User: The target is the saposin B-type domain-containing protein from Mesorhabditis belari.

Target sequence: MKLLVAAVATLAVVFAQTYRPVDPCQLCDYIINQALHHINRGFTEDQLQKELVSDCQSLQRAYGPDVVQNCIDGVNANIDTIYNDLKAGKHPQAVCYDLGQCSNPNDPTGTYPTHHPKFLRK

Starting nanobody, numbered sequentially: QVQLVESGGGLVQTGDSLRLSCAASGRTFSIYAVGWFRQAPGKERELVAAINGNGRRTYYADFAKGRFTISRDNAKNMLYLRMSSLKPEDTAVYYCAASRSFSGFGDRARYAYWGQGTQVTVSS

Expert: All structures and binding outcomes here are computational predictions, with no experiment behind them.

User: How does R57P/S101A/S103F fare?

Expert: It is a large predicted loss. In the starting binder, CDR2 Arg57 hydrogen-bonds to the backbone of target Tyr97 and Cys102. In CDR3, Ser101 rests against target Asp73 and Ser103 hydrogen-bonds to target Asn78. Proline cannot replace arginine's bonds, and phenylalanine may crowd position 103, but the candidate has no reliable pose to confirm either idea.

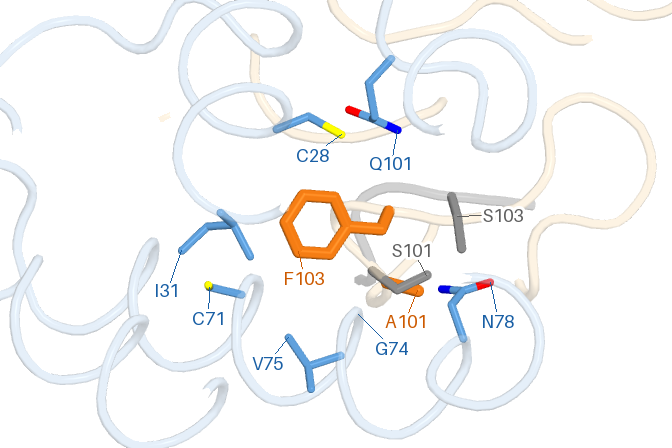
S103F and S101A near target Cys71, Gly74 and Asn78, with old side chains gray, new ones orange and target residues blue. Each close-up shows one of several predicted models, with close polar atoms joined by dashes; the text goes by what most predictions agree on, which may be fewer bonds.

User: What about Y32Q/S101L?

Expert: This pair is computed to be strongly unfavorable. The binder's CDR1 Tyr32 only grazes target Asp66 and Asn70, while Ser101 meets target Asp73. Glutamine removes a ring and leucine adds nonpolar bulk, but their placement is uncertain, and neither can be blamed alone.

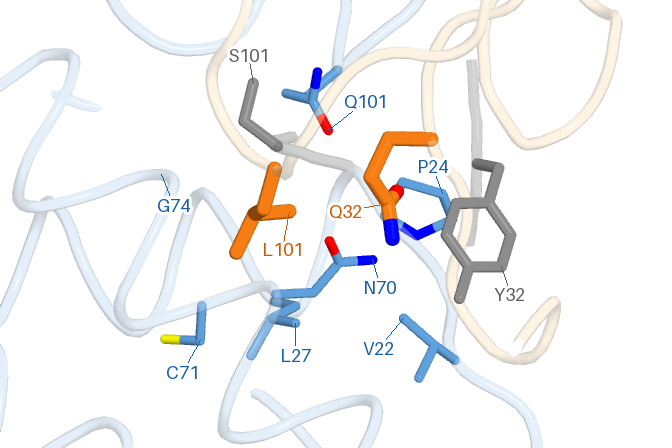
S101L and Y32Q with target Leu27, Asn70 and Cys71.

User: And G53Y/F105I?

Expert: It is predicted to be very harmful, leaving no dependable pose. The binder's CDR2 Gly53 sits just beside target Pro24, where tyrosine may not fit. CDR3 Phe105 lies against target Gly100, a backbone surface that may suit a flat ring better than branched isoleucine.

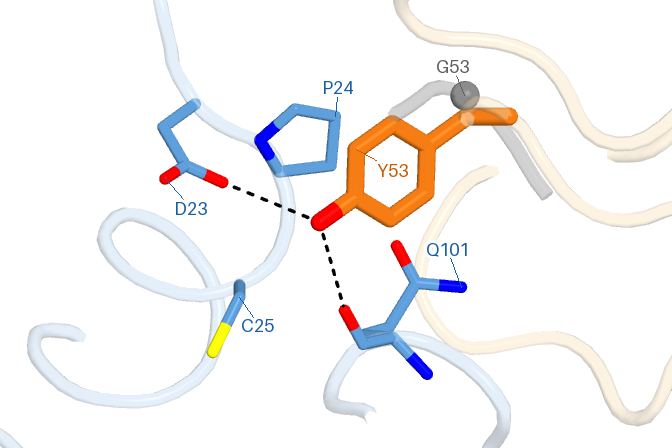
G53Y with target Asp23, Pro24 and Gln101.

User: What does T28A/S101R do?

Expert: It brings a large predicted loss. The binder's CDR1 Thr28 only brushes target Asp66. Arginine at binder position 101 could in principle pair with target Asp73, serine's neighbor, but no trustworthy complex emerges to support that.

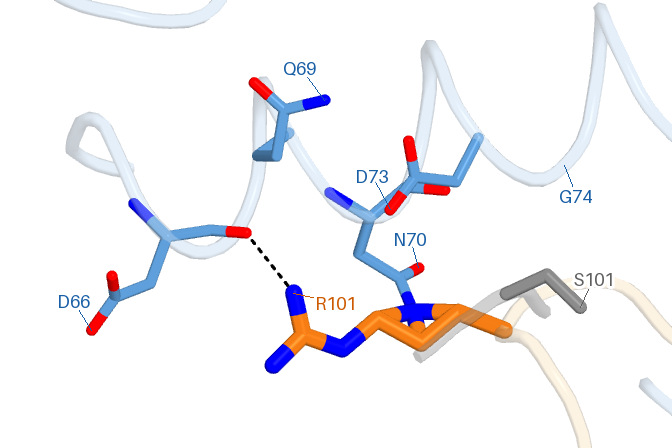
S101R with target Asp66, Asn70 and Asp73.

User: How about S30H/N54D/F105R?

Expert: This is computed to be unfavorable, though less severely. Binder Ser30 skims target Val22, and binder Asn54 hydrogen-bonds to target Asp23, which an aspartate might repel. The ring against target Gly100 also gives way to a charged chain. The new contacts are unresolved, and the starting design remains the current lead.

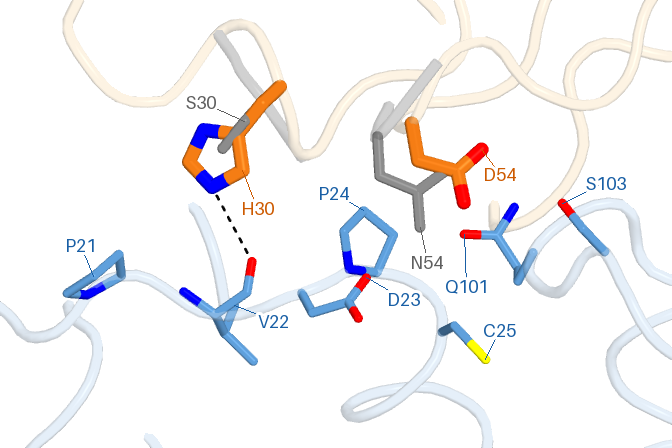
N54D and S30H with target Val22, Asp23 and Pro24.

User: What happens with S103G/R108E?

Expert: It gives a predicted gain and becomes the current lead. Binder Gly103 gives up serine's hydrogen bond to target Asn78, and the backbone of binder Phe102 switches its bond from target Gln101 to Asn78. Glycine may let CDR3 settle differently. Binder position 108 has no lasting target contact before or after, though its charge reversal could contribute.

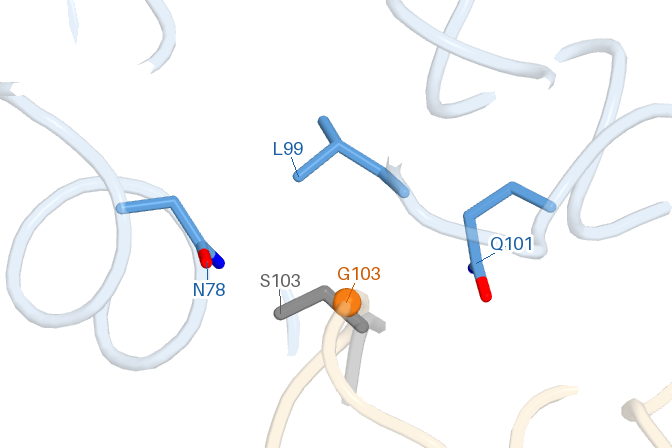
S103G with target Asn78, Leu99 and Gln101.

User: What does I31T/N54Y do on that background?

Expert: The pair is predicted to be very harmful. Binder Ile31 leans on target Val22 and Asn70, and threonine offers less nonpolar surface. Tyrosine may be too large for binder Asn54's place by target Asp23 and Pro24. Without a credible pose, both remain inferences.

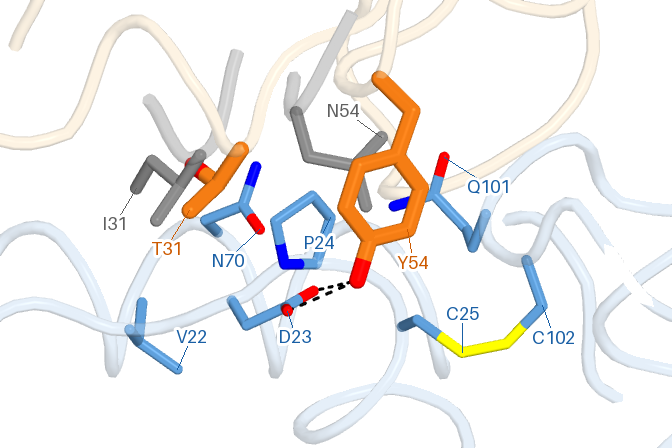
N54Y and I31T with target Val22, Asp23, Pro24 and Asn70.

User: And N54S/R57T/R100Y?

Expert: A large predicted loss follows. The shorter binder Ser54 and Thr57 lose the hydrogen bonds to target Asp23, Tyr97 and Cys102. Binder Tyr100 lies along target Asp73, Gly74 and Ala77, without arginine's salt bridge to Asp73. New bonds elsewhere, including a salt bridge from binder Arg27 to target Asp66, apparently cannot compensate.

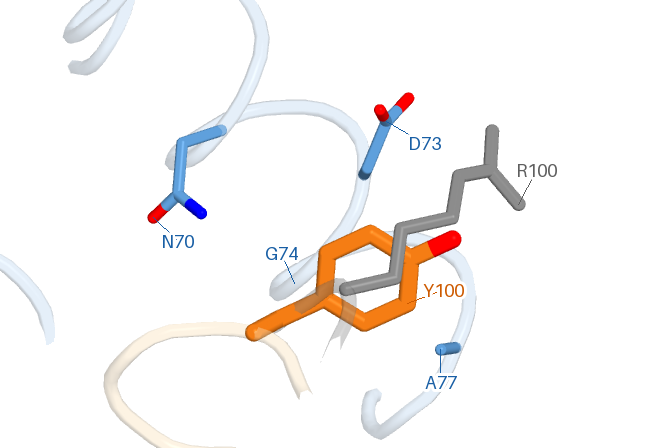
R100Y with target Asp73, Gly74 and Ala77, the old binder overlaid on the new pose.

User: How does G53W/S101T/R110S compare?

Expert: It is computed to be strongly unfavorable. Binder Trp53 reaches target Asp23, Pro24 and Gln101, and binder position 101 shifts from target Asp73 to Asn70. However, binder Asn52 and Asn54 lose their hydrogen bonds, suggesting that tryptophan displaces its neighbors. Binder Ser110 also lacks arginine's bond to target Asn78.

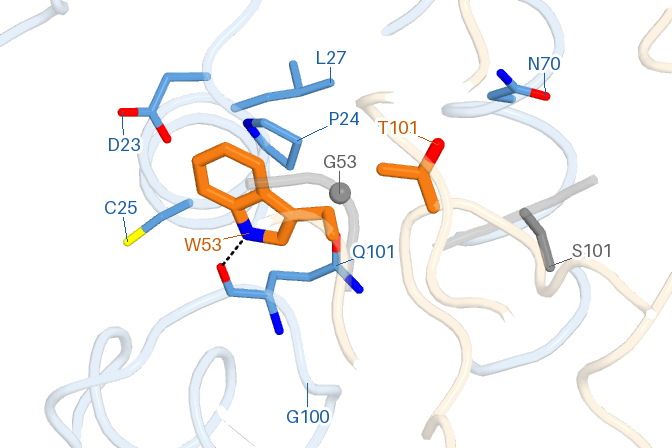
S101T and G53W with target Asp23, Pro24, Asn70 and Gln101.

User: What about N54S/R100Y/G103F?

Expert: This candidate is a large predicted loss, with no settled pose. It shortens the binder side chain that bonds to target Asp23, removes the charge paired with target Asp73, and replaces the glycine near target Leu99 with a ring. Any of these could matter.

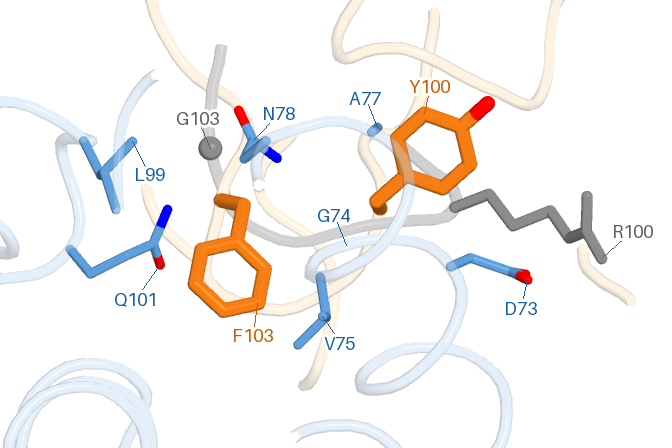
G103F and R100Y with target Asp73, Asn78 and Leu99.

User: And Y32E/N54S?

Expert: It is predicted to be very harmful. Binder Glu32 might be repelled by target Asp66, which tyrosine only grazes, and binder Ser54 may fall short of target Asp23. The complex is too uncertain to tell.

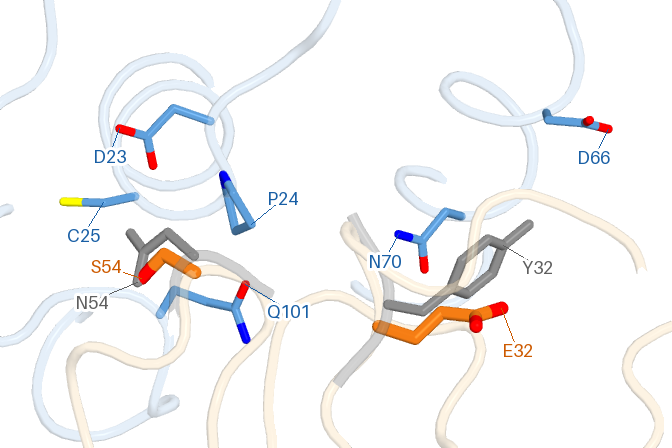
N54S and Y32E with target Asp23, Asp66 and Asn70.

User: What comes of S30Y/Y32N/S101L?

Expert: It is computed to be favorable and becomes the current lead. Binder Tyr30 keeps the hydrogen bond to target Val22's backbone and adds packing against Pro21 and Val22. Binder Asn32 gains a hydrogen bond to target Asn70, as does binder Thr28. Binder Leu101 leaves target Asp73 for Leu27, Cys71 and Gln101, while binder Phe102 reaches target Cys28 and Ile31.

Filling this largely nonpolar patch plausibly outweighs the hydrogen bonds lost elsewhere. Since S101L also appears in the unfavorable Y32Q/S101L, its value probably depends on the surrounding residues.

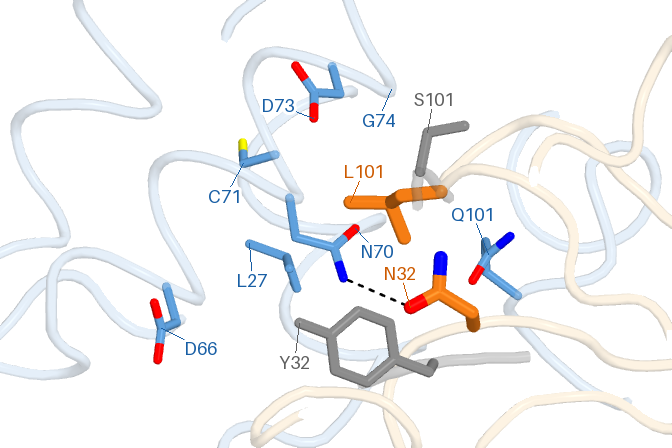
S101L and Y32N with target Leu27, Asn70, Cys71 and Gln101.

User: How does I31L/G53R/G103P fare?

Expert: The result is a large predicted loss. Leucine reshapes binder Ile31's contact with target Val22 and Val67, arginine adds bulk near target Pro24, and proline stiffens CDR3 near target Asn78. The glycines may provide needed room or flexibility, but no convincing pose shows the cause.

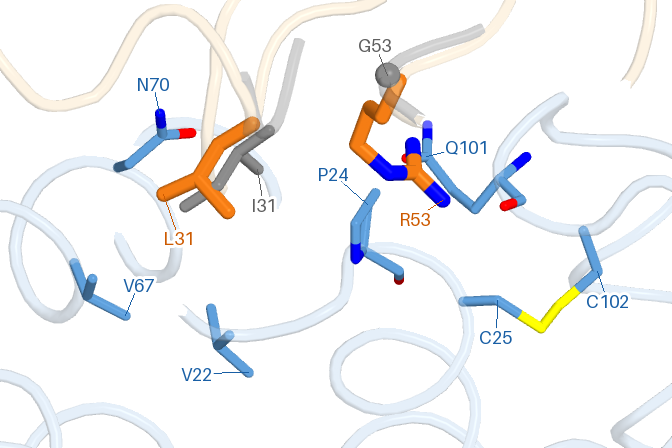
I31L and G53R with target Val22, Pro24 and Val67, the variant overlaid on the earlier design's pose.

User: And R56G/R100L?

Expert: This is predicted to be helpful, making it the current lead. Binder Arg100 by now only skims target Asp73, whereas leucine packs against it, so there is no salt bridge left to sacrifice. Binder position 56 stays marginal beside target Ser103, and binder Asn54 loses its bond to target Asp23. These contacts only partly explain the gain.

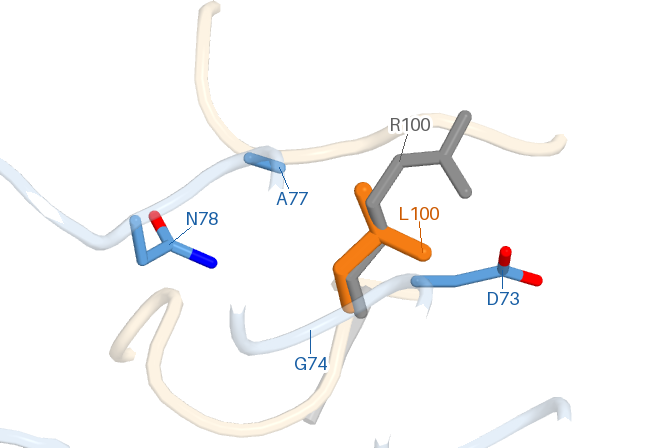
R100L with target Asp73, Gly74, Ala77 and Asn78.

User: What does L101P/G104A do?

Expert: It is computed to be strongly unfavorable. Binder Pro101 touches target Asn70 and Gly74, abandoning leucine's place against target Leu27, Cys71 and Gln101. Binder Ala104 loses glycine's backbone hydrogen bond with target Leu99. Binder Phe102 and Phe105 take over some of these contacts, suggesting a shifted loop that fits less well.

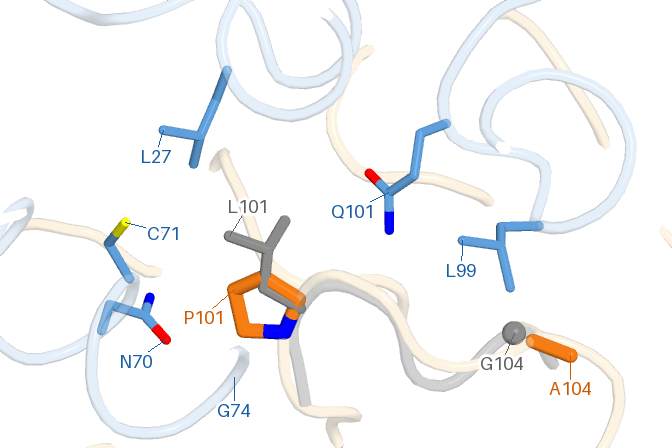
L101P and G104A with target Leu27, Asn70, Gly74 and Leu99.

User: Which design is best overall, and what does this target want?

Expert: The best carries S30Y/Y32N/R56G/R100L/S101L/S103G/R108E, a large predicted gain over the start.

Final sequence: QVQLVESGGGLVQTGDSLRLSCAASGRTFYINAVGWFRQAPGKERELVAAINGNGGRTYYADFAKGRFTISRDNAKNMLYLRMSSLKPEDTAVYYCAASLLFGGFGDEARYAYWGQGTQVTVSS

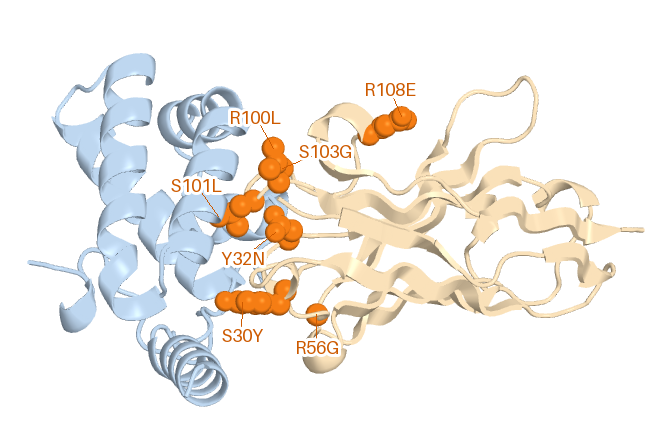
The whole final complex, with the target pale blue, the binder pale orange and side chains that differ from the start as orange spheres.

The predictions favor a nonpolar CDR3 center: Leu100 against target Asp73, Leu101 against target Leu27 and Cys71, and aromatic Phe102 among the target's helical Cys28, Ile31, Ile32, Val75, Ile82 and Leu99. Glycines at binder positions 103 and 104 seem to accommodate this fit, with binder Phe105 resting on target Gly100.

In CDR1, they favor packing by Tyr30 and Ile31 around target Val22, and small polar Thr28 and Asn32 bonding to target Asn70. Binder Arg27, Arg57 and Arg110 supply long polar links to target Asp66, the Tyr97 backbone and Asn78, respectively.

They disfavor candidates with bulk at binder positions 53 or 103, proline in the contacting loops, or replacements for binder Asn54. Because every change comes with others, these preferences describe combinations rather than isolated effects.